Biochemist: What are the two sequences?

Structural biologist: The target is a nuclear transport factor 2 family protein from Mucilaginibacter: MIDQHLTDRNKALVRSFYEGGTDSEAKAYGEIFLPEFEVTAPNYLPWGGTSNLQAYLDDVLHQVTAVLDFKRCEIISLVGENEHIIILINIALVGTADRINISEHWTIKDNKALSLWVAYFEPEALMQLIAKNAAAAV

The starting binder is a nanobody: EVQLVESGGGLVQAGGSLRLFCAASGFTFSKSIMAWLRQAPGKRREWVALILPSGYKFYADSVKDRFTISRDNAKNTVSLQMNSLKPEDTAIYFCARVRLGEPPLWGQGTQVTVSS

The two are predicted to dock like this:
Amino acid sequence: MIDQHLTDRNKALVRSFYEGGTDSEAKAYGEIFLPEFEVTAPNYLPWGGTSNLQAYLDDVLHQVTAVLDFKRCEIISLVGENEHIIILINIALVGTADRINISEHWTIKDNKALSLWVAYFEPEALMQLIAKNAAAAV
Amino acid sequence: EVQLVESGGGLVQAGGSLRLFCAASGFTFSKSIMAWLRQAPGKRREWVALILPSGYKFYADSVKDRFTISRDNAKNTVSLQMNSLKPEDTAIYFCARVRLGEPPLWGQGTQVTVSS
Repeated sequence: MIDQHLTDRNKALVRSFYEGGTDSEAKAYGEIFLPEFEVTAPNYLPWGGTSNLQAYLDDVLHQVTAVLDFKRCEIISLVGENEHIIILINIALVGTADRINISEHWTIKDNKALSLWVAYFEPEALMQLIAKNAAAAV
Repeated sequence: EVQLVESGGGLVQAGGSLRLFCAASGFTFSKSIMAWLRQAPGKRREWVALILPSGYKFYADSVKDRFTISRDNAKNTVSLQMNSLKPEDTAIYFCARVRLGEPPLWGQGTQVTVSS
């Protein structure tokens, strides 16, 4: 049974994670995540595997934002069913004209994020940018 | 604490081969970008090769097709196979751990000397 009121509330919450793209988004993280929050990304990425909230805030976000430009992010679609919200985005690679599609799968509980699962469509350009940034840092 | 220990350096004749090893500890090796750098006397340090956690590999143009980087996540090691060595490959070779958005960390290095 789909609770449309719950679904719409969860969709609005998830949409706000992307349309807020400012410094206030970073300051709100502790208010929008449950303590048991986990993020899962493909193992081929430097931030891959499953990370708890502390690792997400301290490590994953810093590496992700070095290569994914959330100020140039477009929502392609946002759908949901109760606590499960799926958002497909097209996002620019930092410092380039290249873009990548990413499917982000949120689970929301008590108006807070419980989990995030991320899939990257055709990640070759992202992998090349990661390598370029790593080589330049040396 | 983060430790990177290079080994396998030495003297080799031009056209020869050498394999370098790097033992890593004090960080999550399997999720880290690893790299080899080198510095010849009087020259700037330059990157040589890097390998992503996935095994995806990148090489500087000067060593492409001659050098191969590899990693063993079970042993926390990264290696550099160097074939068809030239005198201009003479340098101290450093293993490095790279994290995006942070300065890299590298070890003390191992000397490679290629004689003609």

Biochemist: Where do they meet?

Structural biologist: The target offers helical surfaces from D59 to A66 and from E124 to A137, along with V138 and a loop from N43 to G49. Numbering is sequential along each chain, with no antibody scheme. All structures and effects here are computed, and none is confirmed by experiment. Each candidate is compared with the reference, the best design so far.

Biochemist: What does K31->M do in the binder's CDR1?

Structural biologist: It is predicted to weaken binding. Lysine grazes target P46, G48, T50 and S51, while methionine brushes only the first two. A charged, flexible tip may suit this polar edge better.

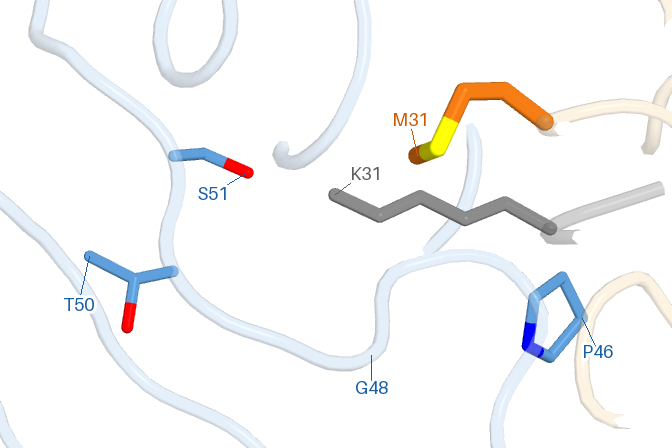
K31->M near target P46, G48, T50 and S51, with the old side chain gray, the new one orange and target residues blue. These views use one predicted model apiece and draw its polar contacts as dashes; the text counts only contacts that most of the models share.

Biochemist: And V98->M, in CDR3?

Structural biologist: The replacement is predicted to be tolerated, with no real change. Both hydrophobic side chains rest on target A134, so the extra length seems to add nothing. Valine stays.

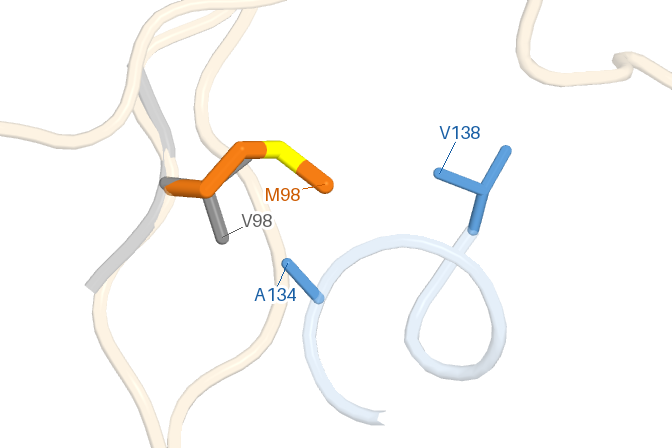
V98->M beside target A134 and V138.

Biochemist: How does F58->L fare in CDR2?

Structural biologist: It is computed to be favorable and becomes the reference. Leucine keeps the contact with target A131. Binder L52 now reaches A131 too, and binder Y56 trades target M127 for Q128 and A131. Removing the ring may let these neighbors settle around the helix.

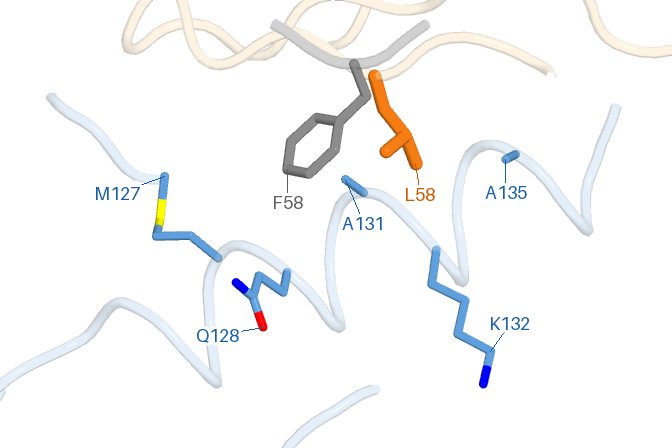
F58->L with target M127, Q128, A131, K132 and A135.

Biochemist: What about S54->N, in the same loop?

Structural biologist: That candidate is inferior by the score. Asparagine lies against target Y44 just as serine does, so the contacts don't explain the loss. The larger amide may be awkward to accommodate.

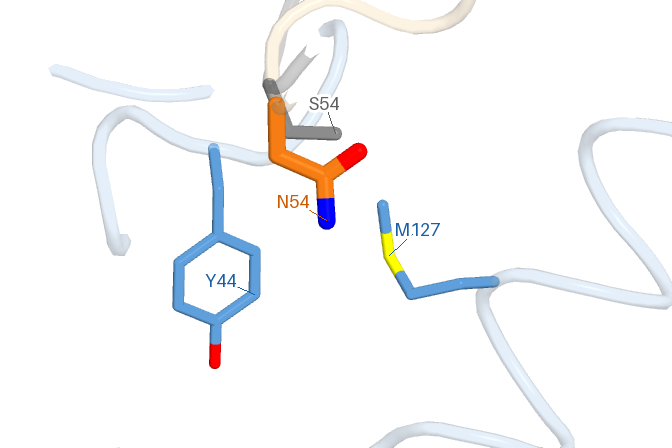
S54->N near target Y44 and M127.

Biochemist: And a hydrophobic residue there, S54->I?

Structural biologist: It is predicted to diminish binding sharply, although the contact with target Y44 persists. Taken with asparagine, this suggests that bulk is unwelcome, and isoleucine's branching close to the backbone may add strain.

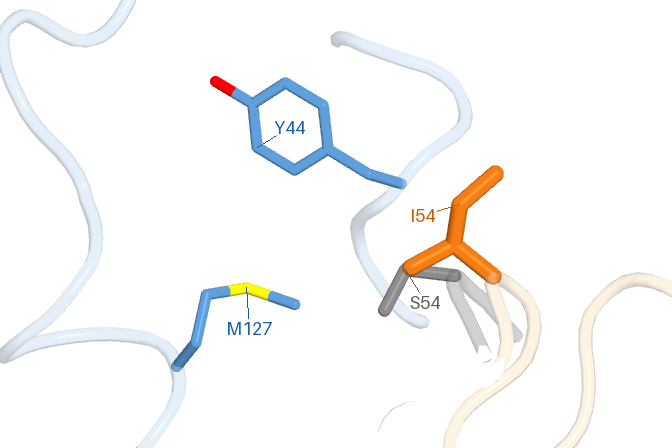
S54->I alongside target Y44 and M127.

Biochemist: What happens with G101->K in CDR3?

Structural biologist: It is computed to be unfavorable. Glycine only skims target A66, whereas lysine leans on H62. Binder Y56 and V98 pick up target M127 and V138, respectively, but binder L100 loses its backbone hydrogen bond to target Q63 and its packing on Q63 and I130.

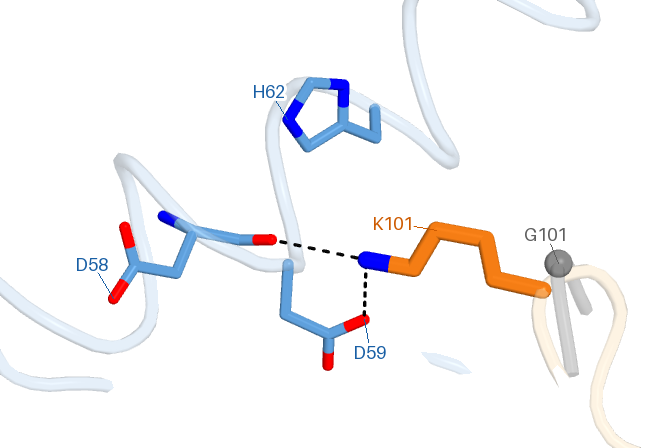
G101->K near target D58, D59 and H62, with the old binder laid onto the new pose.

Biochemist: And the opposite charge, G101->D?

Structural biologist: This is also predicted to weaken binding. Aspartate likewise meets target H62, and the hydrogen bond from binder L100 again disappears. Since both charges fare worse, the loop may depend on glycine's small size or flexibility.

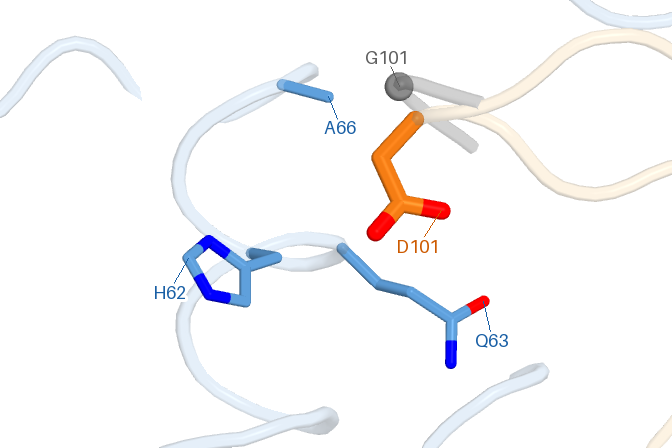
G101->D with target H62, Q63 and A66.

Biochemist: What does L50->Y do in CDR2?

Structural biologist: It is predicted to be severely damaging. Leucine sits on target A131, A134 and A135, while the tyrosine candidate yields no reliable bound arrangement. Alanines let a partner come very close to the helix, so there is probably no room for the ring.

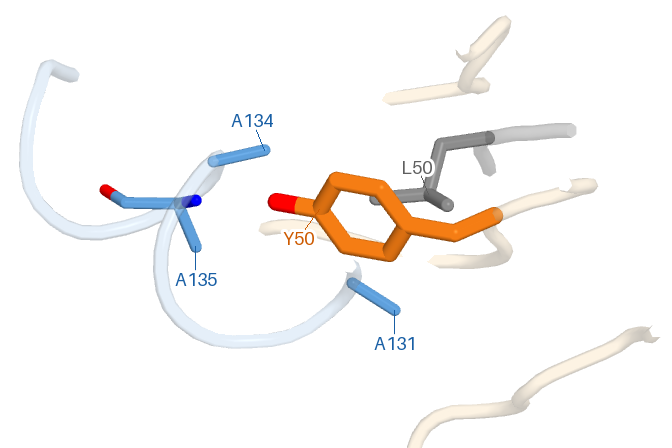
L50->Y by target A131, A134 and A135.

Biochemist: How about L100->S in CDR3?

Structural biologist: The score is essentially unchanged, so leucine stays. Serine gives up the backbone hydrogen bond to target Q63 and the packing on Q63, I130, N133 and A134, merely grazing Q63 and A66. Binder P104 also leaves target A137. New contacts from binder Y56 to target E124 and M127 may compensate, but that hydrogen bond seems dispensable, so it may not explain the glycine results.

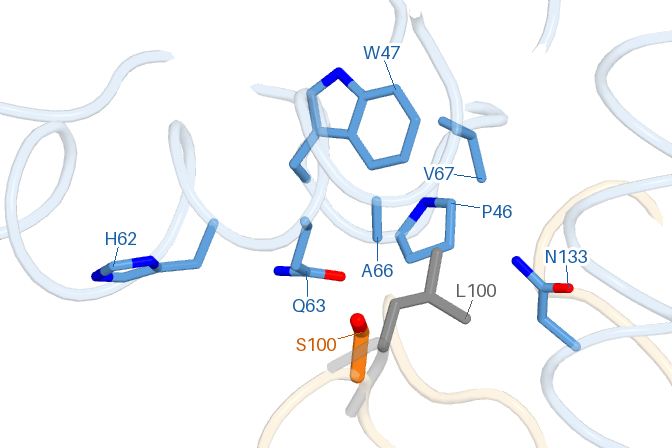
L100->S among target residues including H62, Q63, A66 and N133.

Biochemist: And L100->Y?

Structural biologist: Tyrosine is predicted to boost binding, and this candidate is the new reference. It exchanges leucine's contacts for packing on target H62, Q63 and A66, where a broad ring with a polar tip plausibly suits the partly polar surface. Elsewhere, binder Y56 regains target M127 and binder P104 loses A137.

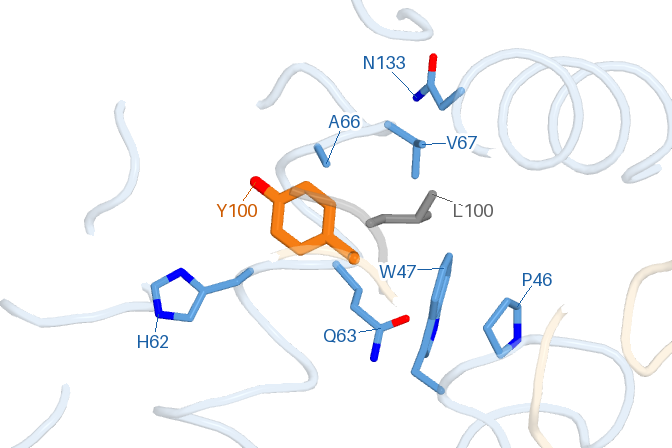
L100->Y among target residues including H62, Q63, A66 and N133.

Biochemist: Back in CDR2, what does S54->G do?

Structural biologist: It is predicted to be advantageous and is carried forward. In the reference, serine packs on target Y44 and shares a backbone-to-backbone hydrogen bond with it, while glycine hardly touches it. The contacts don't account for the gain, but alongside asparagine and isoleucine, it suggests this loop prefers minimal bulk or more backbone freedom.

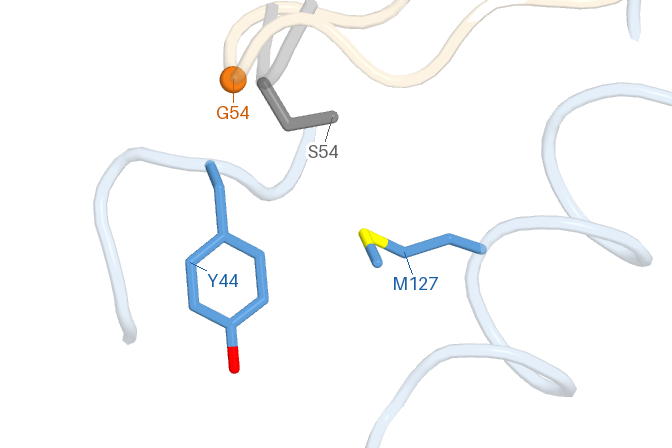
S54->G near target Y44 and M127.

Biochemist: And next door, P53->R?

Structural biologist: Arginine is inferior by the score. Proline rests on target P46, whereas arginine packs on N43 and G48 and hydrogen bonds to their backbones. Meanwhile, binder K31 loses its hydrogen bond to the target G48 backbone, and binder R99 loses its salt bridge with target D59. The new bonds apparently don't repay those losses.

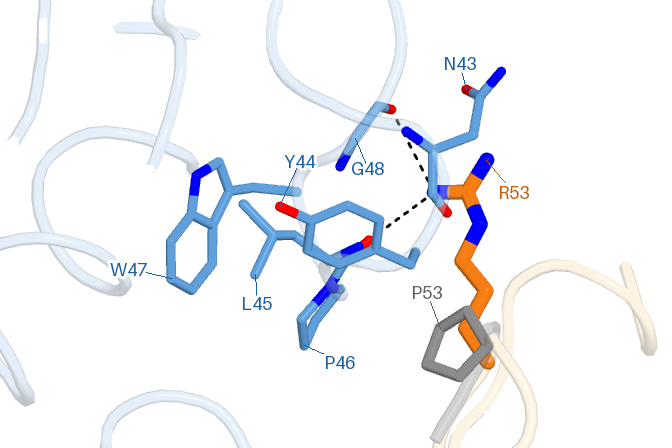
P53->R along the target loop from N43 to G48.

Biochemist: What about Y100->H in CDR3?

Structural biologist: It is computed to be neutral, and tyrosine remains. Histidine keeps target H62 and Q63 but drops A66, suggesting that a ring against the first two is enough.

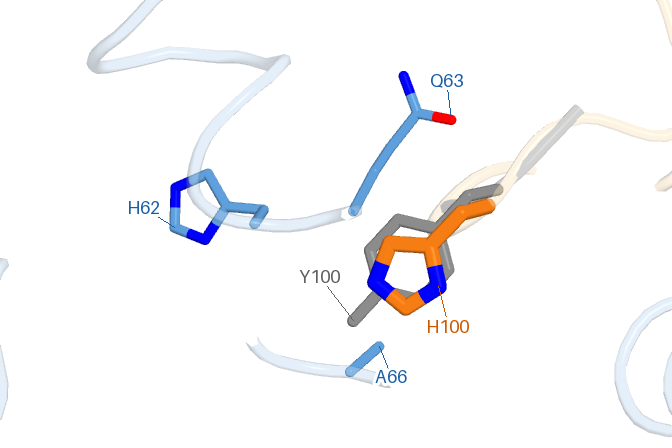
Y100->H with target H62, Q63 and A66.

Biochemist: Further along, how does P104->R fare?

Structural biologist: The replacement is predicted to diminish binding. Arginine retains proline's contact with target V138, packs on A137 and hydrogen bonds to the A137 backbone. However, binder V98 loses V138. Proline's compact, rigid ring may hold this hydrophobic cluster together better.

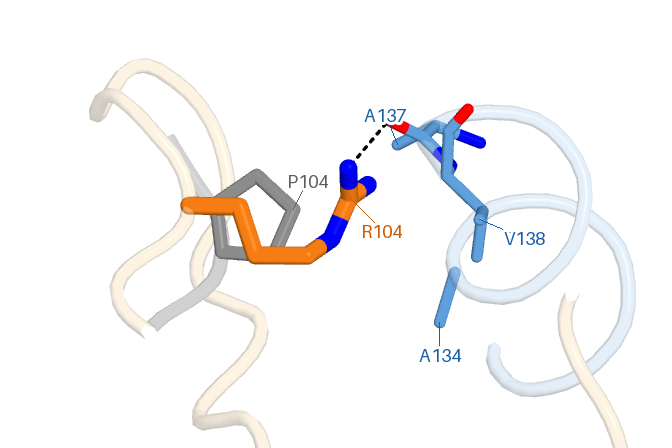
P104->R near target A134, A137 and V138.

Biochemist: And L50->Y on the current reference?

Structural biologist: Again it is computed to be strongly unfavorable. Leucine here lies on target A131 and A134, and with tyrosine no dependable pose emerges. The intervening replacements apparently make no room for it.

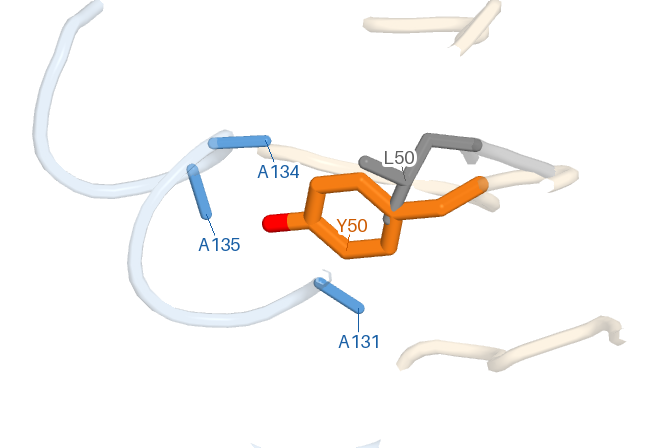
L50->Y in the updated reference, by target A131, A134 and A135.

Biochemist: Which design comes out best overall?

Structural biologist: The one carrying S54->G/F58->L/L100->Y, which is far superior to the start by the score and has a confidently predicted interface.

Its sequence is: EVQLVESGGGLVQAGGSLRLFCAASGFTFSKSIMAWLRQAPGKRREWVALILPGGYKLYADSVKDRFTISRDNAKNTVSLQMNSLKPEDTAIYFCARVRYGEPPLWGQGTQVTVSS

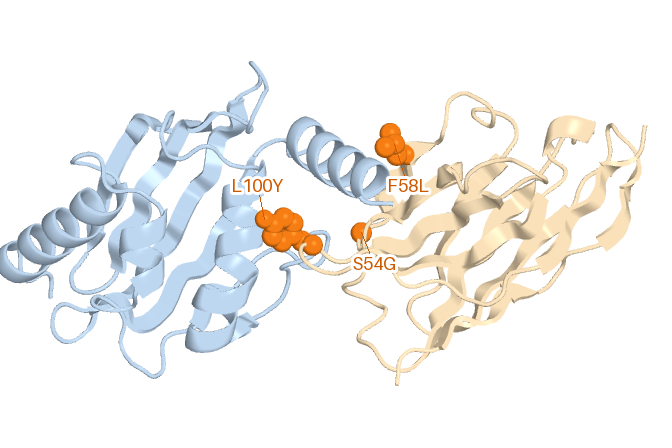
The whole final complex, with the target pale blue, the binder pale orange and the replacements S54->G/F58->L/L100->Y as orange spheres.

Biochemist: So what does this target want from a binder?

Structural biologist: The predictions favor close hydrophobic cover of the target's alanine-rich helix, with leucines at binder positions 50 and 58 and valine or methionine at 98. Binder I33, L37, W47, L52 and Y56 complete that surface through to target V138, though no candidate tests them individually.

Around it, they favor tyrosine or histidine at binder position 100 against target H62 and Q63, glycines at 54 and 101, and prolines at 53 and 104 against target P46 and V138. Binder K31 and R99 supply polar links to target G48 and D59.

They argue most strongly against tyrosine at binder position 50 and isoleucine at 54. Also disfavored are methionine at 31, asparagine at 54, either charge at 101, and arginine in place of either proline, even though it adds hydrogen bonds.